Engineer: The target is acylphosphatase from Alphaproteobacteria: MKSVHVIISGRVQGVWFRAWTQKKAMALGLTGWVKNRPDGKVEALFSGPTDQVETMLKNCQKGPPLARVDSIEQSPADAPESSEFSLLRPD

The starting antibody Fv, with its heavy (HC) and light (LC) chains each numbered sequentially, is: VH: QVELVQSGAEVKKPGESLKISCKGSGYTFTDYFIGWVRQAPGKGLEWMGEIFPETGFIEYSPSFQGQVTISADKSISTAYLQWSSLKASDTAMYYCARLSFETGGYDYWGQGTLVTVSS VL: DIALTQPASVSGSPGQSITISCTGTSSDGGTIEVVSWYQQHPGKAPKLMIYEVSKRPSGVSNRFSGSKSGNTASLTISGLQAEDEADYYCSSTEDSSDVTVFGGGTKLTVL

Computed backbone of the complex, before any changes:
């Protein structure tokens, strides 16, 4: 089991990144969340089996077709309390 | 062939409820958003909101948040728009349309559902 | 919160080129990045003419072209024909919420 917090930079807002992320994460059986940040980045938490979290991180390097992903910052995180993968509104 | 077929025209009175439908065919329904667009008589297009049927994610225009309910039943490839209590100002043409992540545009539109609300 | 402003009407003669503008304004400095254009004939559903600022869907004439400079997108129609007489709408998305916004629409008259 692995839980990773990520900050995704590039042209990543206004390109349906959050819905794409939710679809991919749910298909991999992951829990967590994704949201848009005020600074133009996308923030997410991925939690689940280590190999599925690693697959999700690889998918995020490409992102949805309209996105341009420039970088992904990763850090360890605690597992979420929810068993869902949620789209969150910006803070 | 991609097709969005909407339910028929409605004539209602203020205070009545209504649920209109949009059925997609000829494509994988759960791969696309379905958006709802209002056009009051002689007016422009107003985006009301959209649903991603695969996940159930819904986004509303701030102007329509709390005014309507968007839903979908992916088992029958159908999206819905509903009102709990219609107003005369809800008189309009209502379109559904699909959106792809690949284009960012609404590439196929339903034929429209005319809703008339009058006493 | 992004608003898209279009001229209310434009006109041209058959064979001429015309351009319809779509300017984004925002209270928080947001910009338009993903722009689409729709054609609507009276009594018909809108038809997607341009997506991603400048791309044409299959089956759309190359007389239609799109561009963007700063916060102004433009739809250009060359070799105007009577069938081009319609209403035209631009659209874009608000970044923070993925909310779609339409412009107010432009009536094109072909004289």
């Amino acid at each position: 089991m692995k839980s990773v917090h990520v900050i995704i930079s590039g042209r990543v807002q206004g390109v349906w990144f959050r819905a794409w992320t939710q679809k991919k994460a749910m298909a991999l059986g992951l829990t967590g969340w994704v949201k848009n940040r005020p600074d133009g980045k996308v923030e997410a938490l991925f939690s689940g089996p280590t190999d599925q979290v690693e697959t999700m991180l690889k998918n995020c390097q490409k992102g949805p077709p309209l996105a341009r992903v420039d970088s992904i910052e990763q850090s360890p995180a605690d597992a979420p309390e929810s068993s869902e993968f949620s789209l969150l509104r910006p803070d | 062939q991609v097709e969005l077929v909407q339910s028929g025209a409605e004539v209602k009175k203020p205070g009545e409820s209504l649920k209109i439908s949009c059925k997609g065919s000829g494509y994988t329904f759960t791969d696309y958003f379905i958006g709802w667009v209002r056009q009051a008589p002689g007016k422009g297009l107003e985006w009301m909101g959209e649903i991603f049927p695969e996940t159930g994610f819904i986004e509303y225009s701030p102007s329509f948040q709390g005014q309507v309910t968007i839903s979908a039943d992916k088992s029958i490839s159908t999206a819905y728009l509903q009102w709990s209590s219609l107003k005369a100002s809800d008189t309009a043409m209502y379109y559904c349309a699909r959106l792809s992540f690949e284009t960012g545009g609404y590439d196929y539109w339903g034929q429209g559902t005319l809703v008339t609300v009058s006493s | 919160d992004i608003a898209l402003t279009q001229p209310a009407s434009v006109s041209g003669s058959p064979g001429q080129s015309i351009t319809i503008s779509c300017t984004g304004t925002s209270s928080d400095g947001g910009t338009i990045e993903v722009v689409s254009w729709y054609q609507q004939h009276p009594g018909k559903a809108p038809k997607l003419m341009i997506y991603e600022v400048s791309k044409r869907p299959s089956g759309v004439s190359n007389r239609f072209s799109g561009s963007k400079s700063g916060n102004t997108a433009s739809l250009t129609i060359s070799g105007l024909q009577a069938e081009d007489e319609a209403d035209y709408y631009c659209s874009s998305t608000e970044d923070s919420s993925d909310v779609t916004v339409f412009g107010g629409g432009t009536k094109l008259t072909v004289l």

Analyst: However plausible, the structures and binding effects here are predictions, not measurements.

Engineer: Can you tell me whether HC Glu54Ile with LC Ser97Gly damages the interface?

Analyst: No, binding likely holds. HC Ile54 grazes target Met26, where the glutamate has no lasting contact. LC Gly97 trades serine's faint contacts with target Arg18 and Asn36 for a backbone hydrogen bond to Arg18. With no net benefit, the start remains the parent, the design that further swaps build on.

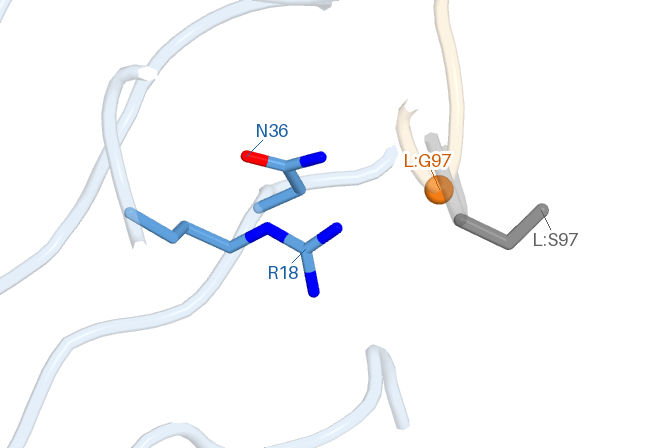
LC Ser97Gly near target Arg18 and Asn36, with the old residue gray, the new orange and the target blue. Here and below, any dashes link polar atoms that lie close in one sampled model; the discussion ignores those that don't recur across predictions.

Engineer: Would HC Phe101Thr with HC Thr103Trp tighten or loosen the grip?

Analyst: Loosen it, the predictions say. In CDR-H3, Phe101 rests against target Trp16 and Trp20, while threonine reaches only Trp16. HC 103 just skims target Leu66 either way. Lost aromatic packing is the likely cost, though neither swap is tested alone.

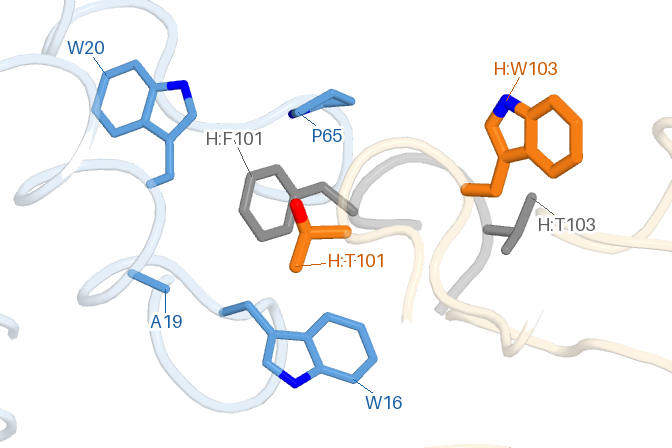
HC Phe101Thr and Thr103Trp with target Trp16, Ala19, Trp20 and Pro65.

Engineer: Up, down or flat: how does LC Asp95Glu affect binding?

Analyst: Flat, as modelled. This CDR-L3 aspartate brushes target Gln13 and Gly14. Glutamate keeps the charge and forms a backbone-to-backbone hydrogen bond with Gly14, to no evident advantage.

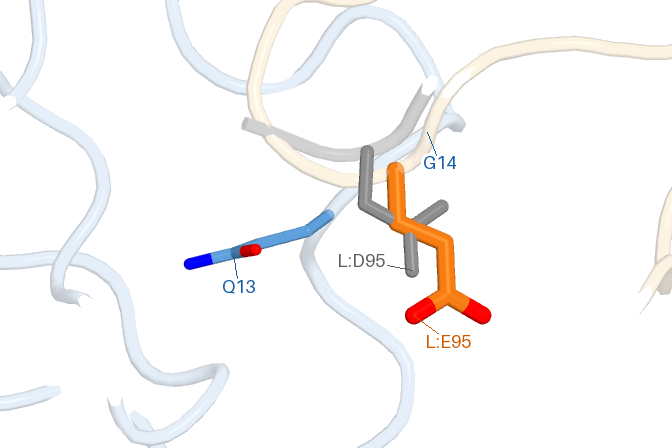
LC Asp95Glu beside target Gln13 and Gly14.

Engineer: Do HC Thr103Val and LC Ser96Thr together harm the interface?

Analyst: No, predicted binding is about the same. HC 103 loses its slight touch on target Leu66, and LC Val34 now meets target Trp16. LC 96 keeps its hydrogen bond to target Asn36, made through its backbone.

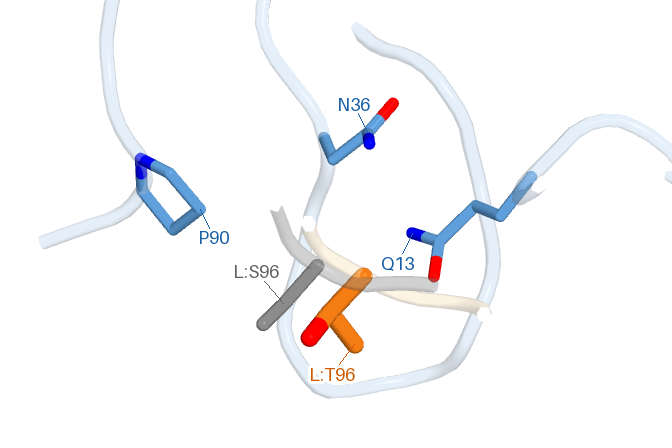
LC Ser96Thr with target Gln13, Asn36 and Pro90.

Engineer: Would HC Glu59Thr plus HC Glu102Trp tighten or loosen the hold?

Analyst: Neither, likely. HC 59 gives up a salt bridge with target Arg89, and HC 102 lies against target Pro65 as either residue. That bridge may be dispensable, or the swaps may offset each other.

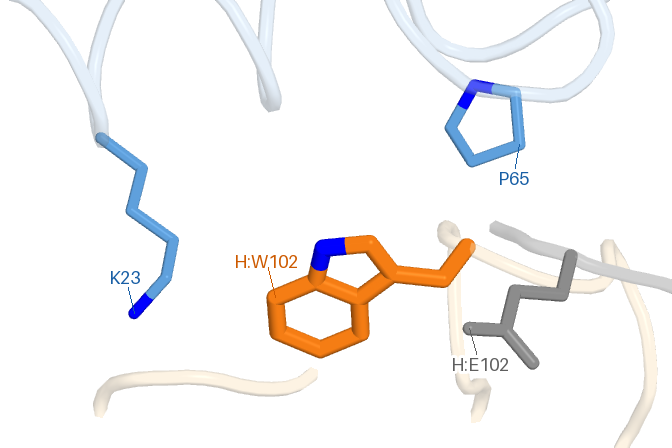
HC Glu102Trp near target Lys23 and Pro65.

Engineer: Is binding up, down or flat with HC Phe57Trp and LC Asp98Val?

Analyst: Far down in the predictions, with no reliable bound structure. In the parent, HC Phe57 contacts target Leu87, while LC Asp98 sits against target Trp16 and forms a salt bridge with Arg18. Valine cannot pair with that charge, and tryptophan may crowd its site; either could be responsible.

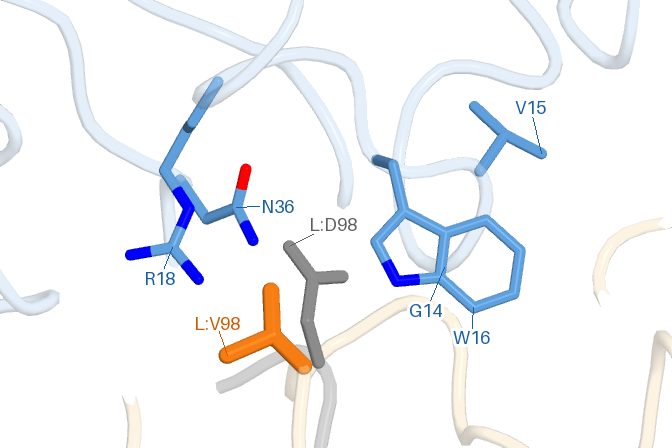
LC Asp98Val overlaid on the parent's pose, with target Trp16, Arg18 and Asn36.

Engineer: Does HC Thr55Val with LC Asp98Ser damage the interface?

Analyst: Yes, binding likely suffers badly, and the design cannot be placed with confidence. HC Thr55 hydrogen-bonds to target Gln22 and nestles against it and Met26. Valine lacks the hydroxyl for that bond, and LC Ser98 lacks the charge for target Arg18. Both losses may matter.

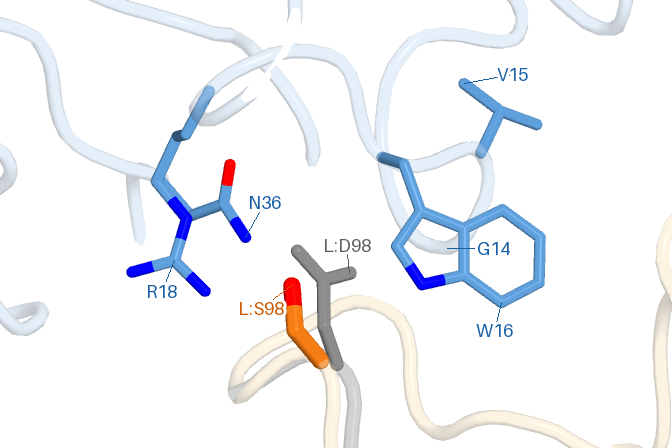
LC Asp98Ser overlaid on the parent's pose, with target Trp16, Arg18 and Asn36.

Engineer: Would LC Glu33Ile with LC Glu94Thr tighten or loosen the grip?

Analyst: Tighten it greatly, by prediction, so this design becomes the parent. Neither glutamate holds a steady contact. Now Ile33 in CDR-L1 lies against target Arg11 and Gly14, and LC Thr94 grazes target Gln13 and Gly14. HC Phe57 gains packing against target Arg18 and Ala19, as does LC Val34 against target Trp16, although LC Ser96 loses its bond to target Asn36. Neutral side chains may suit this target loop because burying unpaired charge is costly, but the credit belongs to the pair.

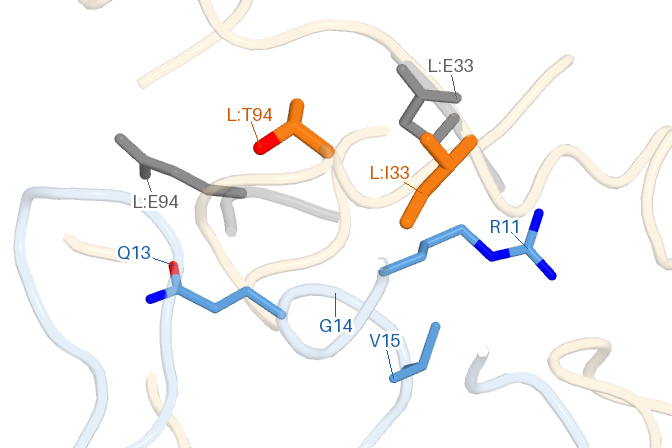
LC Glu33Ile and Glu94Thr with target Arg11, Gln13, Gly14 and Val15.

Engineer: Up, down or flat for LC Val34Met?

Analyst: Likely down. Methionine keeps valine's contacts with target Trp16 and Leu66 and adds Val15, so the contacts don't explain the drop. A longer, more flexible side chain may fit less comfortably.

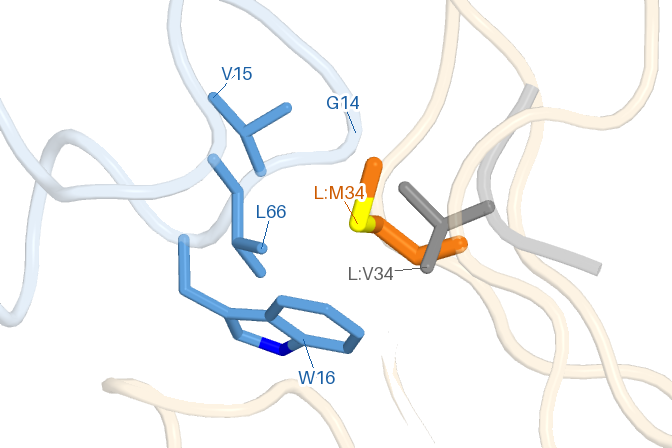
LC Val34Met among target Val15, Trp16 and Leu66.

Engineer: Can you say whether LC Ser96Leu hurts the interface?

Analyst: It likely benefits binding, and it joins the parent. Serine only brushes target Gln13, whereas leucine also reaches lightly to Pro38, Asp39 and Gly40. LC Asp98 gains a hydrogen bond to target Asn36 as well, so the benefit may come partly from a better seated CDR-L3.

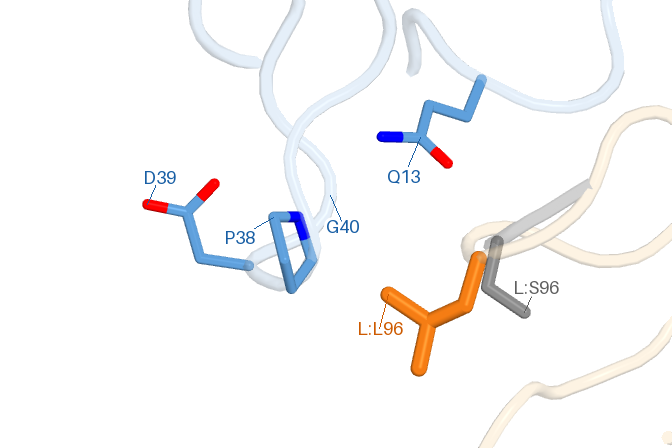
LC Ser96Leu with target Gln13, Pro38, Asp39 and Gly40.

Engineer: Would LC Asp98Thr plus LC Thr100Asp tighten or loosen the hold?

Analyst: Loosen it sharply, as computed, leaving no dependable pose. The parent's LC Asp98 pairs with target Arg18 and hydrogen-bonds to Asn36 and the Gly14 backbone. LC Thr100 only skims target Trp16, and an aspartate there apparently cannot stand in.

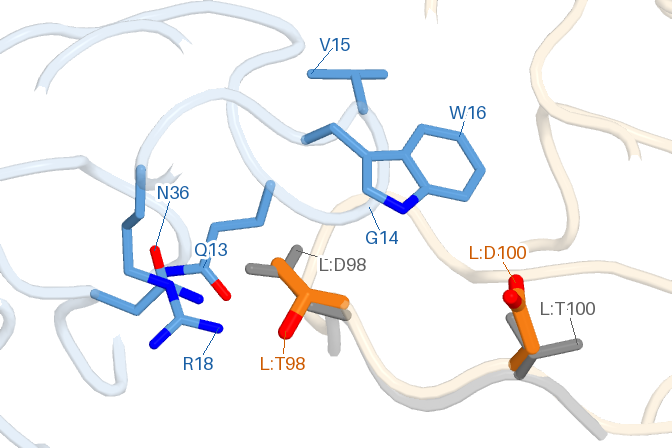
LC Asp98Thr and Thr100Asp overlaid on the parent's pose, with target Gly14, Trp16, Arg18 and Asn36.

Engineer: And LC Asp98Thr alone: up, down or flat?

Analyst: Predicted binding is far down, again without a trustworthy pose. This isolates LC 98. Threonine's neutral hydroxyl presumably cannot replace a carboxylate at the meeting point of target Gly14, Arg18 and Asn36, which also fits the valine and serine designs.

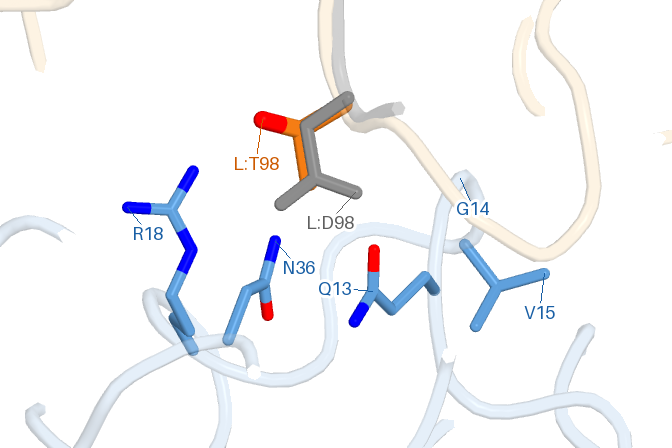
LC Asp98Thr overlaid on the parent's pose, with target Gly14, Arg18 and Asn36.

Engineer: Does LC Asp95Arg damage the interface?

Analyst: Yes, binding likely suffers greatly. Aspartate lightly touches target Gln13 and Gly40. Arginine bonds backbone to backbone with target Gly14, and LC 96 and 97 also gain backbone bonds. However, HC Phe33 and Glu50 lose hold of target Trp16, and HC Phe52 leaves target Lys23. Since glutamate is tolerated in an earlier parent, arginine's bulk or reversed charge may shift the binder at the heavy chain's expense.

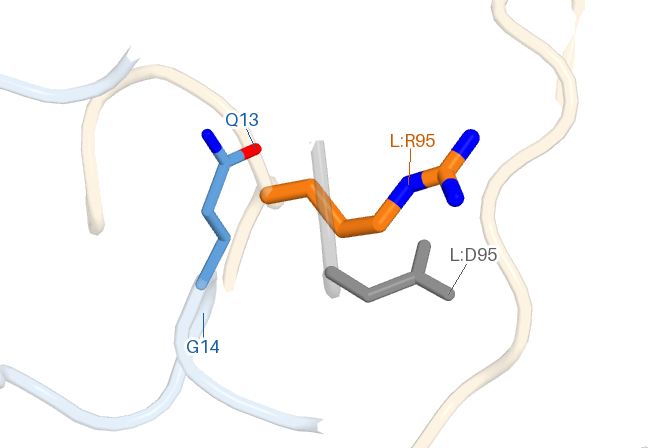
LC Asp95Arg near target Gln13 and Gly14, with the parent overlaid on the new pose.

Engineer: Would HC Thr55Trp with HC Phe101Ser tighten or loosen the grip?

Analyst: Likely loosen it severely, and no credible pose emerges. HC Thr55 fits against Gln22, Lys23 and Met26 on the target helix, where tryptophan may be too large. Serine removes the HC 101 ring that covers target Trp16, Ala19 and Trp20. The effects can't be separated.

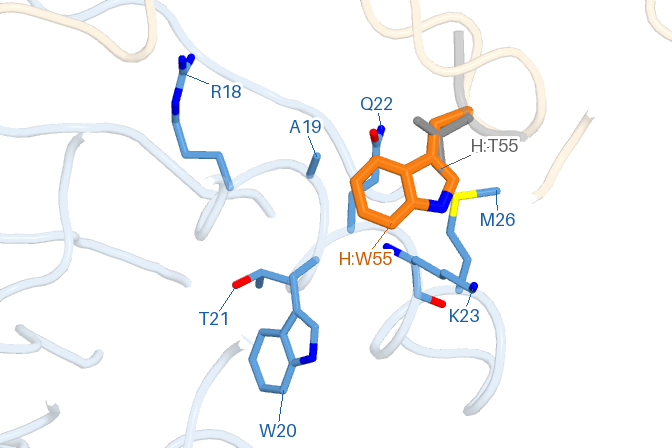
HC Thr55Trp overlaid on the parent's pose, with target Gln22, Lys23 and Met26.

Engineer: Up, down or flat: what does HC Glu50Phe do?

Analyst: Down steeply, as modelled. This CDR-H2 glutamate hydrogen-bonds to target Trp16, while phenylalanine only packs against it. LC Asp98 also rearranges, gaining contacts with target Val15 and Trp16 but losing its bond to Asn36. Target Trp16 seems to need a polar partner here.

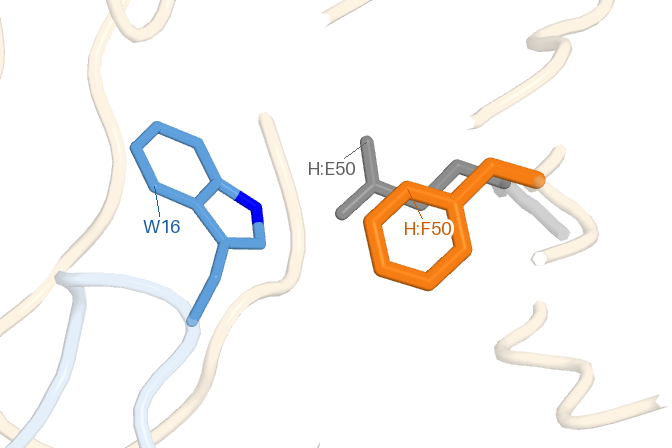
HC Glu50Phe beside target Trp16.

Engineer: Do HC Asp31Tyr and HC Thr103Ser damage the interface?

Analyst: No, they likely improve binding, and both are kept. In CDR-H1, Tyr31 gives up aspartate's salt bridge with target Lys23 and finds no stable contact. HC 103 still skims target Leu66, and LC Asp98 gains packing against target Arg18. HC Glu54 pairs with target Lys23 in this design, perhaps covering the loss, but the contacts don't clearly explain the gain.

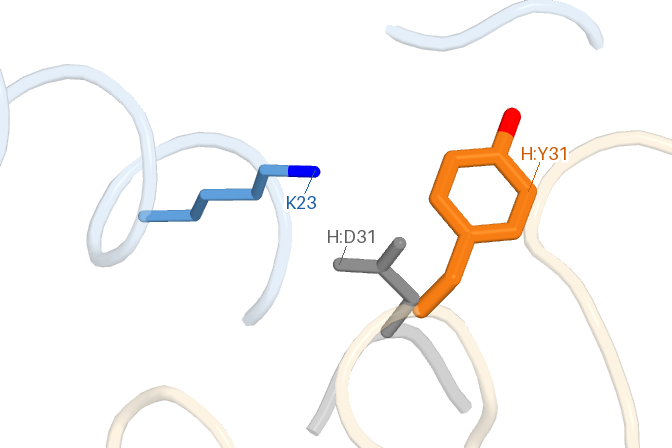
HC Asp31Tyr near target Lys23.

Engineer: Which design is best overall?

Analyst: That one, predicted to bind far better than the start. It carries LC Glu33Ile, Glu94Thr and Ser96Leu, with HC Asp31Tyr and Thr103Ser: VH: QVELVQSGAEVKKPGESLKISCKGSGYTFTYYFIGWVRQAPGKGLEWMGEIFPETGFIEYSPSFQGQVTISADKSISTAYLQWSSLKASDTAMYYCARLSFESGGYDYWGQGTLVTVSS VL: DIALTQPASVSGSPGQSITISCTGTSSDGGTIIVVSWYQQHPGKAPKLMIYEVSKRPSGVSNRFSGSKSGNTASLTISGLQAEDEADYYCSSTTDLSDVTVFGGGTKLTVL

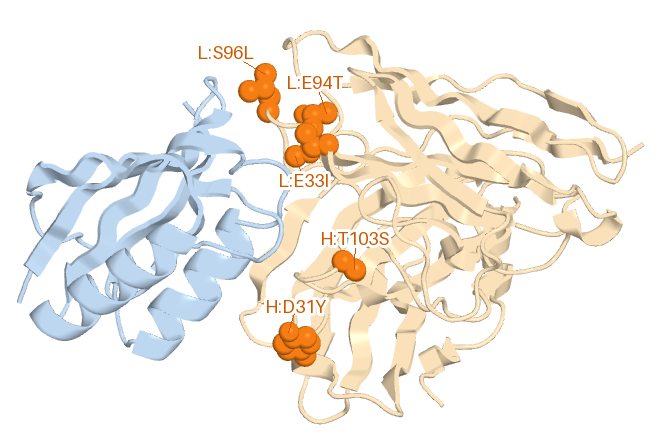
The final complex, with the target pale blue, the binder pale orange and side chains that differ from the start as orange spheres.

Engineer: What does this target want from a binder?

Analyst: The predictions favor surrounding target Trp16 with hydrophobic side chains, namely HC Phe33, Leu99 and Phe101 and LC Val34, while HC Glu50 supplies a hydrogen bond. They strongly favor aspartate at LC 98, facing target Gly14, Arg18 and Asn36. Along the target helix, the favored design has aromatics at HC 52 and 57, a small threonine at HC 55, and glutamates at HC 54 and 59 for target Lys23 and Arg18. Near the target's Gln13 loop, the preference is for neutral LC Ile33 and Thr94 together, plus leucine at LC 96.

The predictions argue against removing the LC 98 carboxylate, or placing phenylalanine at HC 50, arginine at LC 95 or methionine at LC 34. Small polar residues at HC 101 also look unfavorable, though that evidence comes only from paired swaps.